# Tuning a nanobody against a DUF1871 protein

The target is a DUF1871 domain-containing protein from Paenibacillus.

Target sequence: MDKNLNEIKEIINEWNPIKIEPLLDDEYTVEVQLINDYLQKHEDITFSDLGEKINDIFDNKFKGYFIKTEESFYIAKKILKTK

Starting nanobody, numbered sequentially along its chain: QVQLVESGGGSVQAGGSLRLSCAASGVTLRDYITGWFRQAPGKQREFVAAIIGLRDPAYYADSVKGRFTITRDNAKNTMYLQMDSLKPEDTAVYYCNALSRRGSPDDPDYWGQGTQVTVSS

A model of the two together, with the target as the first chain:
């Protein structure tokens, strides 16, 4: 298992922006993989770029249940610190 | 085949109450992200309320908090929206929705055909 992938998963699960309860460990696996794939393709990504991508990923999957907010930029900062 | 069927809409005076139902087949609602949306004439569809998981209703739009209550009866595979203290601004077609968990972004969500709610002054 990719160490970065697991760290991204833990951050995203803790955030739980859809507020799923009970939250399963694999709840956001697709979204986590998409975030990791994006990071692998972009060596010098800013938290702003990653935050916008996180918002887009969740908006695409969760439709009207997800609202794009500035929370994703804070989450992006957390993810980039684990690099 | 997935089918969501709304019922319980109608006309009511301001201050009145209605209870909407969403009966589901082809999906088990407790395994989905489920909720109610509404669309007034000339407006975009907007979120009203959601049940996400096995707990009591978690989330309401600010405009309906304290007036609307979402519930789910898992034995009947049916979701409800109790609407109290109705206002003319609540006039809309109400839709129930079910969205798969842990699926691909390309997975479809499911919508009912809608039920009209009309609130007169």

Every structure and outcome here is computed, and none has been tested in the lab.

## Round 1

What happens if we swap the binder's threonine 34 to tyrosine, arginine 55 to asparagine and arginine 102 to glutamine?

Prediction: Modelled binding is about unchanged, so the starting design remains the parent, the best so far. Both arginines give up salt bridges, to target Glu21, Asp26 and Glu27. New contacts may compensate: Asn55 rests on target Pro22, and Gln102 hydrogen-bonds to Asp26.

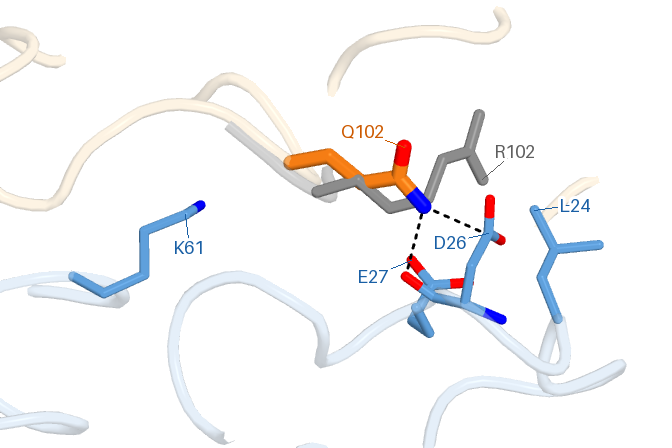
Arginine 102 (gray) to glutamine (orange), with target Leu24, Asp26, Glu27 and Lys61 (blue). Here and below, any dashes link polar atoms that lie close in one sampled model; the discussion ignores those that don't recur across predictions.

## Round 2

What about alanine 58 to threonine with aspartate 109 to asparagine?

Prediction: The variant comes out level, and the parent stays. Before and after, binder position 58 has no lasting contact and position 109 only grazes target Lys63.

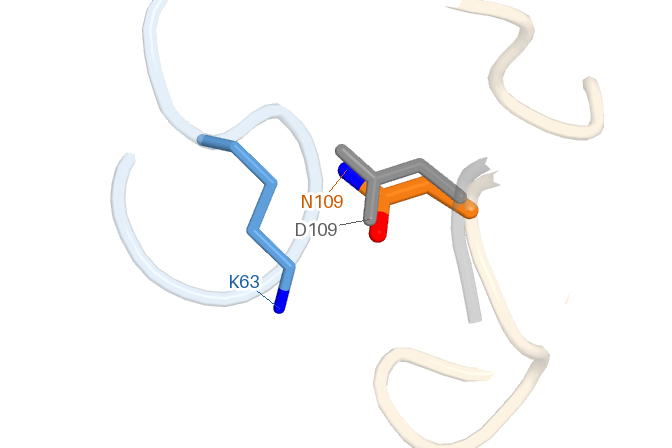
Aspartate 109 to asparagine, with target Lys63.

## Round 3

How do isoleucine 52 to threonine, leucine 54 to isoleucine and aspartate 109 to asparagine fare?

Prediction: They are predicted to stabilize the complex, and all enter the parent. In the binder's CDR2 loop, Ile52 lay against target Ile18 and Ile20; Thr52 still touches Ile18 and hydrogen-bonds to the backbone of Ile18 and Lys19. Its small polar side chain plausibly suits this exposed backbone, though it is not tested alone. The other swaps preserve their contacts.

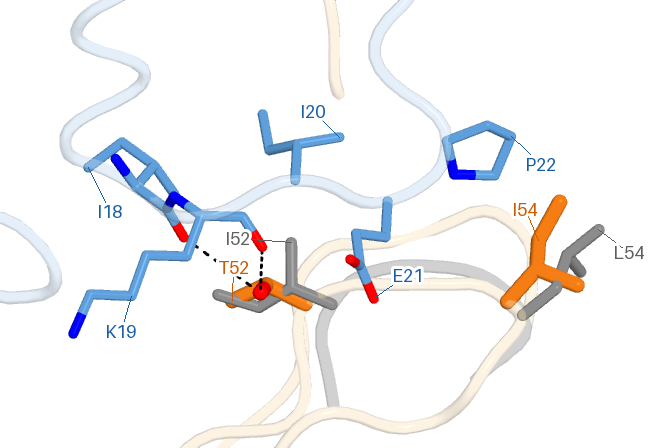
Isoleucine 52 to threonine and leucine 54 to isoleucine, with target Ile18 through Pro22.

## Round 4

What follows from isoleucine 33 to tyrosine, alanine 50 to phenylalanine, arginine 101 to valine and serine 104 to glutamine?

Prediction: The variant is far less likely to bind, by the model, and is dropped. It has no reliable placement. Larger rings at binder positions 33 and 50 may crowd target Tyr65, and valine cannot replace Arg101's salt bridge to target Glu27.

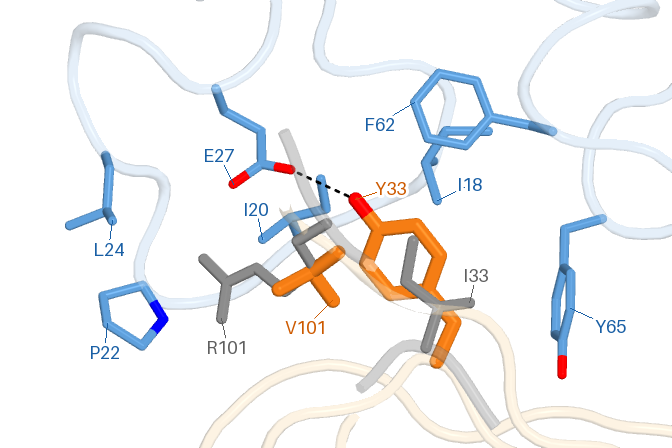
Isoleucine 33 to tyrosine and arginine 101 to valine, with target residues including Glu27, Phe62 and Tyr65.

## Round 5

What if we swap arginine 55 to asparagine, arginine 102 to glycine, proline 105 to tyrosine and aspartate 107 to asparagine?

Prediction: Predicted binding is improved, giving a new parent. Asn55 hydrogen-bonds to target Glu21, Tyr105 lies against target Val30, and Asn107 meets target Lys61. Gly102 trades the arginine's packing and salt bridge to target Asp26 for a backbone hydrogen bond to Glu27. The credit belongs to the set.

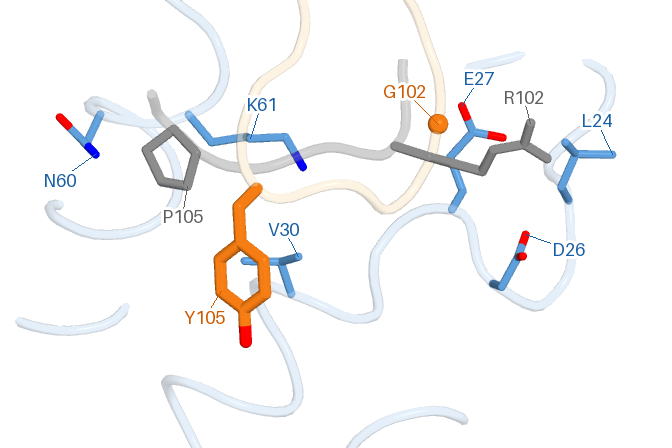
Arginine 102 to glycine and proline 105 to tyrosine, with target residues including Asp26, Glu27 and Val30.

## Round 6

Where do threonine 34 to valine, asparagine 97 to leucine, glycine 102 to histidine and tyrosine 105 to lysine lead?

Prediction: This design falls far behind in the prediction, with no dependable pose, and is discarded. One possible cause is that leucine lacks the amide with which binder Asn97 hydrogen-bonds to target Tyr65.

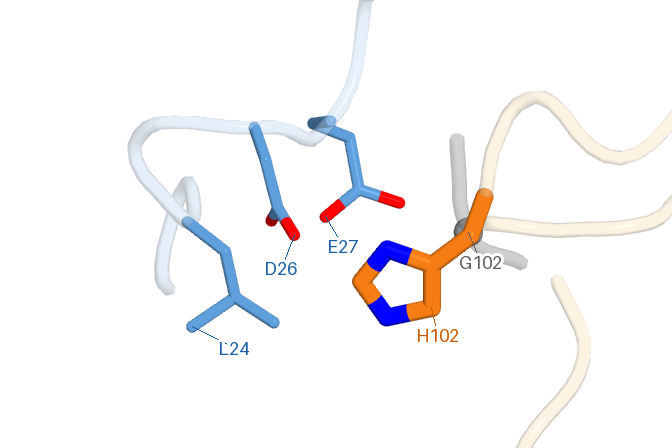
Glycine 102 to histidine, with target Leu24, Asp26 and Glu27.

## Round 7

What do threonine 52 to leucine, isoleucine 54 to leucine and asparagine 55 to arginine do?

Prediction: Predicted binding is reduced, so the parent stands. Leu52 contacts target Ile18 and Tyr65 but loses threonine's hydrogen bonds, while Arg55 only brushes target Glu21. Nonpolar contact seems a poor substitute for those bonds.

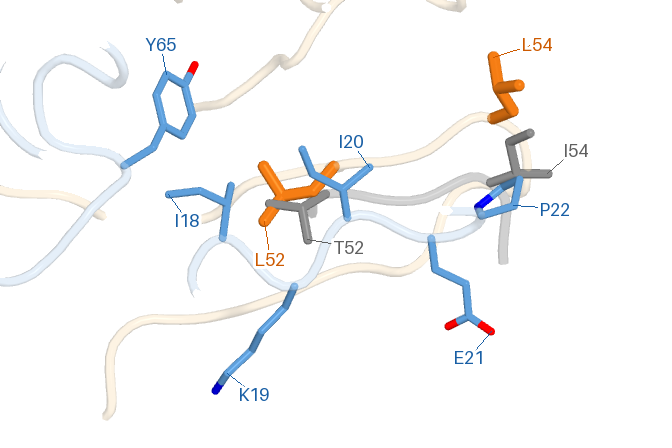
Threonine 52 and isoleucine 54 to leucine, with target Ile18 through Pro22 and Tyr65.

## Round 8

How about alanine 58 to threonine with serine 100 to glycine?

Prediction: The pair comes out ahead in the prediction and joins the parent. Their own contacts do not explain why: Thr58 scarcely reaches target Lys19, and Gly100 has no steady partner. The effect may be indirect, as binder Ile33 and Tyr59 now touch target Ile18, and binder Phe47 meets target Tyr65.

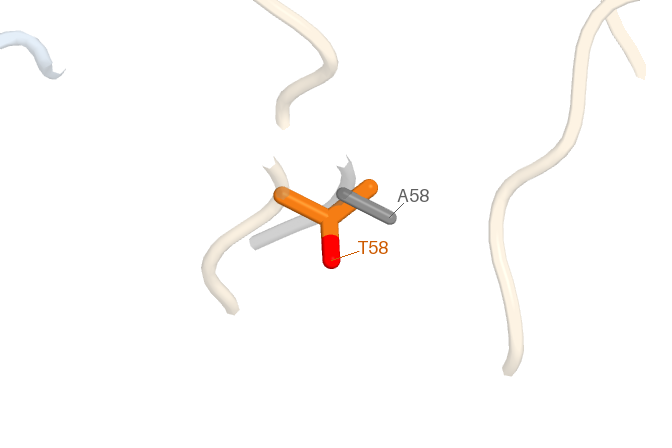
Alanine 58 to threonine, with no target residue close enough to draw.

## Round 9

What comes of threonine 52 to arginine and asparagine 107 to aspartate?

Prediction: They are predicted to destabilize the complex greatly and are not kept. Asp107 gains a salt bridge to target Lys61, but Arg52 loses the backbone pairing with target Glu21. The long arginine may push CDR2 out of position.

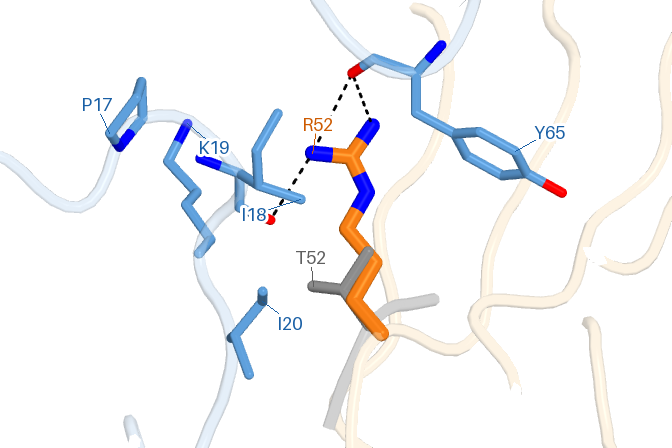
Threonine 52 to arginine, with target Pro17 through Ile20 and Tyr65.

## Round 10

And threonine 52 to aspartate with asparagine 55 to histidine?

Prediction: Expected binding is sharply reduced, and the parent stays. Asp52 loses threonine's hydrogen bonds, and His55 touches target Glu21 without bonding to it. A carboxylate cannot donate hydrogen bonds as a hydroxyl does, which may matter beside the target's backbone.

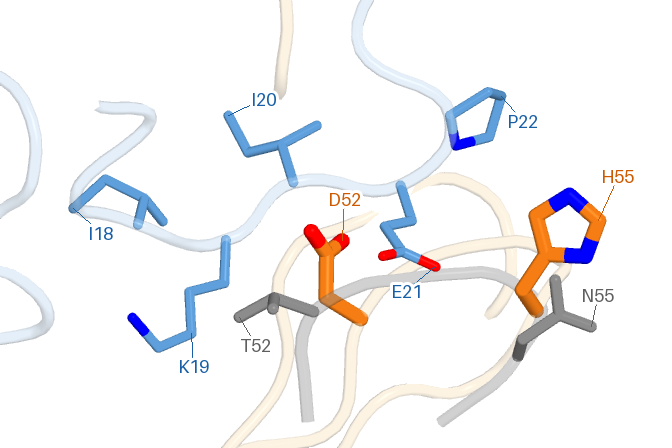
Threonine 52 to aspartate and asparagine 55 to histidine, with target Ile18 through Pro22.

## Round 11

What is the effect of tyrosine 59 to phenylalanine and serine 104 to isoleucine?

Prediction: By the model, this variant is less likely to bind, so it is set aside. Binder Tyr59 lay against target Ile18, Lys19 and Ile67 and hydrogen-bonded to Tyr65's backbone; Phe59 makes only glancing contact. Ile104 keeps its backbone bond to target Lys61, leaving the missing hydroxyl the likelier cause.

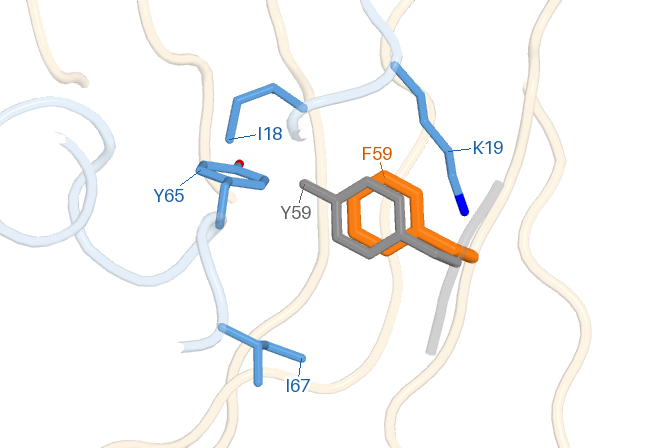
Tyrosine 59 to phenylalanine, with target Ile18, Lys19, Tyr65 and Ile67.

## Round 12

What if we swap isoleucine 33 to aspartate and isoleucine 54 to methionine?

Prediction: Computed binding drops steeply, with no trustworthy pose, and the parent remains. Binder Ile33 sits among target Ile18, Ile20, Phe62 and Tyr65, a hydrophobic patch where burying a charge is probably costly.

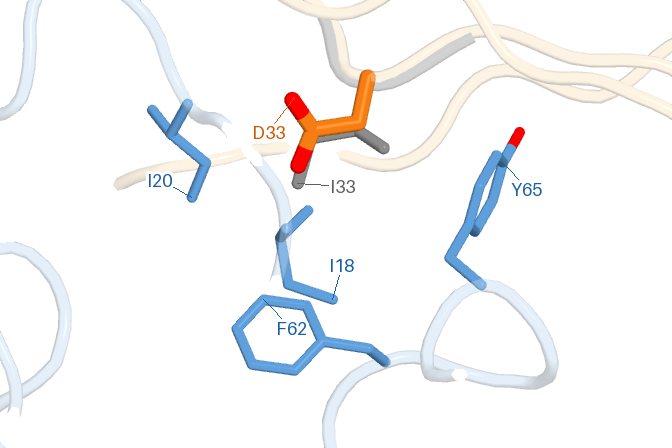
Isoleucine 33 to aspartate, laid onto the parent's pose, with target Ile18, Ile20, Phe62 and Tyr65.

## Round 13

How do glycine 103 to serine and asparagine 109 to aspartate compare with the parent?

Prediction: They come out far behind in the prediction and are dropped. Their own contacts explain little, though Asp109 now rests on target Lys63. Binder Arg101 and Gly102 each lose a contact with target Glu27, suggesting that CDR3's shape relies on glycine's flexibility.

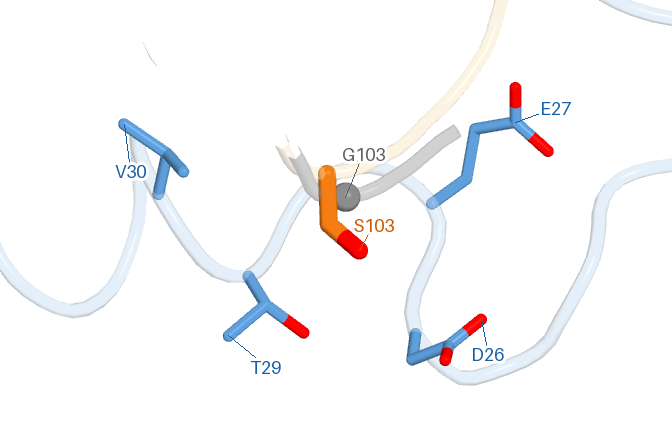
Glycine 103 to serine, with target Asp26, Glu27, Thr29 and Val30.

## Round 14

What about isoleucine 33 to methionine with asparagine 55 to isoleucine?

Prediction: The complex is predicted to be much less stable, so neither is kept. Met33 retains target Phe62 but loses packing against Ile18, Ile20 and Tyr65, and Ile55 loses the bond to target Glu21. Hydrophobicity alone may not suffice at position 33.

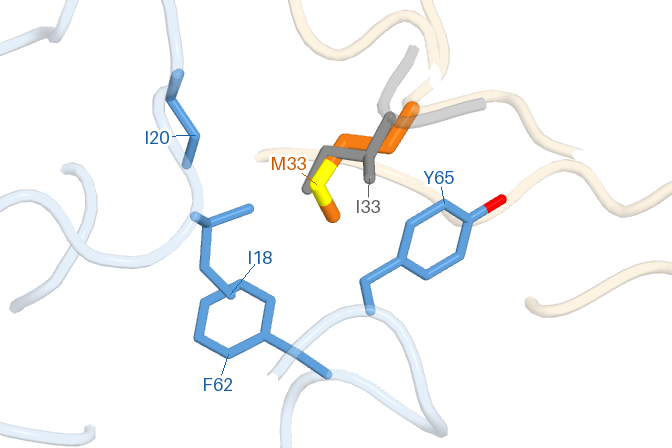
Isoleucine 33 to methionine, with target Ile18, Ile20, Phe62 and Tyr65.

## Round 15

What follows from tyrosine 59 to serine and tyrosine 105 to glycine?

Prediction: Predicted binding is greatly reduced, and the parent holds. Ser59 has no lasting contact, and Gly105 hardly reaches target Val30. Both seem too small to cover the surfaces the rings did.

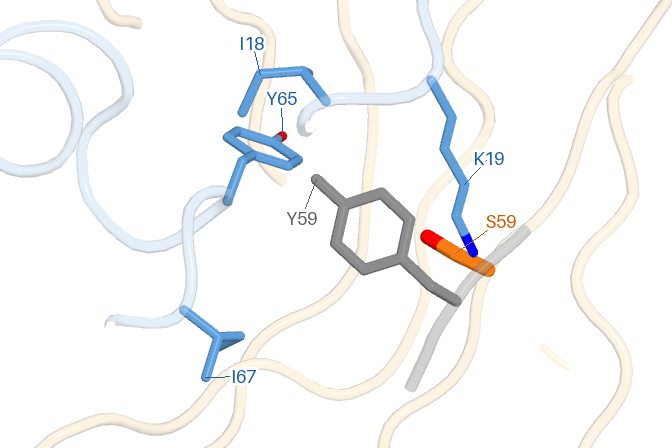
Tyrosine 59 to serine, with target Ile18, Lys19, Tyr65 and Ile67.

## Round 16

How do alanine 50 to leucine, asparagine 97 to tyrosine, arginine 101 to isoleucine and asparagine 109 to tyrosine fare?

Prediction: The model finds binding far less likely and cannot place the variant reliably, so the parent stays. Added bulk at binder positions 50 and 97 may crowd target Tyr65. Isoleucine also cannot reproduce Arg101's salt bridge to target Glu27 or its hydrogen bonds to the Glu21 and Pro22 backbone.

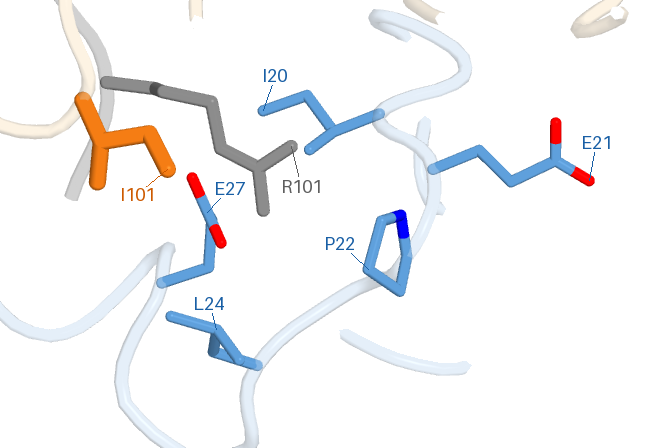
Arginine 101 to isoleucine, laid onto the parent's pose, with target Ile20 through Pro22, Leu24 and Glu27.

## Round 17

What happens with threonine 52 to asparagine, glycine 102 to arginine, tyrosine 105 to leucine and asparagine 109 to serine?

Prediction: The set is predicted to destabilize the complex strongly and is discarded. Arg102 regains its salt bridge to target Asp26, and Leu105 still covers target Val30. However, hydrogen bonds from binder positions 52, 55 and 102 to target Lys19, Glu21 and Glu27 disappear, perhaps outweighing that gain.

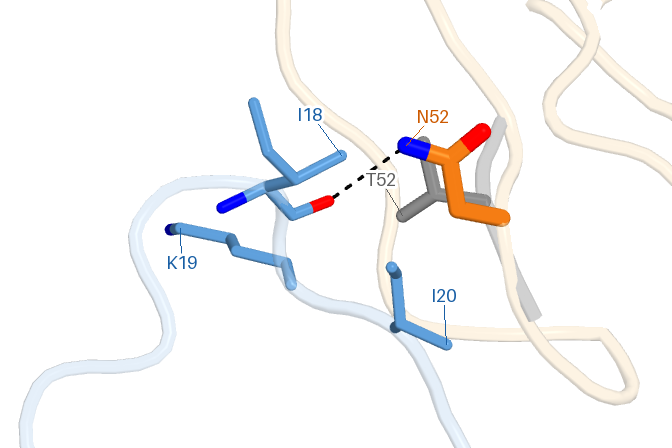
Threonine 52 to asparagine, with target Ile18, Lys19 and Ile20.

## What this target wants

The best design is the parent from round 8, which also carries the swaps of rounds 3 and 5. It comes out far ahead of the start in the prediction, with a confidently modelled interface.

Final sequence: QVQLVESGGGSVQAGGSLRLSCAASGVTLRDYITGWFRQAPGKQREFVAAITGINDPTYYADSVKGRFTITRDNAKNTMYLQMDSLKPEDTAVYYCNALGRGGSYDNPNYWGQGTQVTVSS

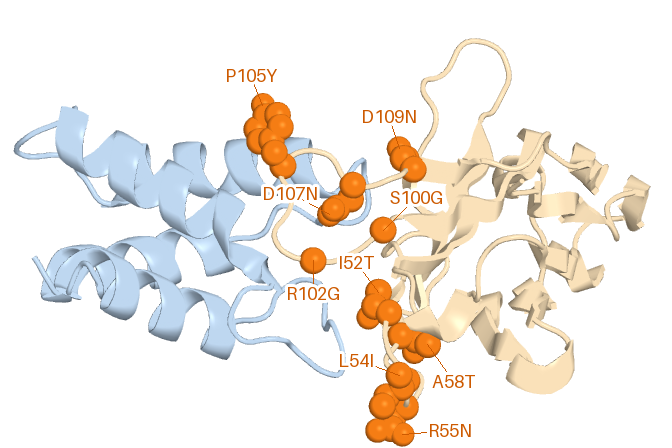
The final complex, with the target pale blue, the binder pale orange and side chains that differ from the start as orange spheres.

The predictions favor a snug pocket for target Tyr65, built from binder Ile33, Phe37, Phe47, Leu99, small Gly35 and Ala50, and polar Asn97. Branched, hydrophobic Ile33 also covers target Ile18, Ile20 and Phe62, while binder Tyr59 supplies both a ring and a hydroxyl.

Along the target loop from Ile18 to Pro22, they favor hydrogen bonds from binder Thr52 and the backbones of Ile54 and Asn55. In CDR3, they favor a positive Arg101 facing target Glu27, glycines at 100, 102 and 103, and Tyr105 against target Val30.

Designs fare worse in the predictions when they put charge at position 33, add bulk around target Tyr65, or replace binder Thr52, Tyr59 or Arg101, and an extra salt bridge does not rescue those that gain one. Because the swaps always come in groups, each single-position preference remains an inference.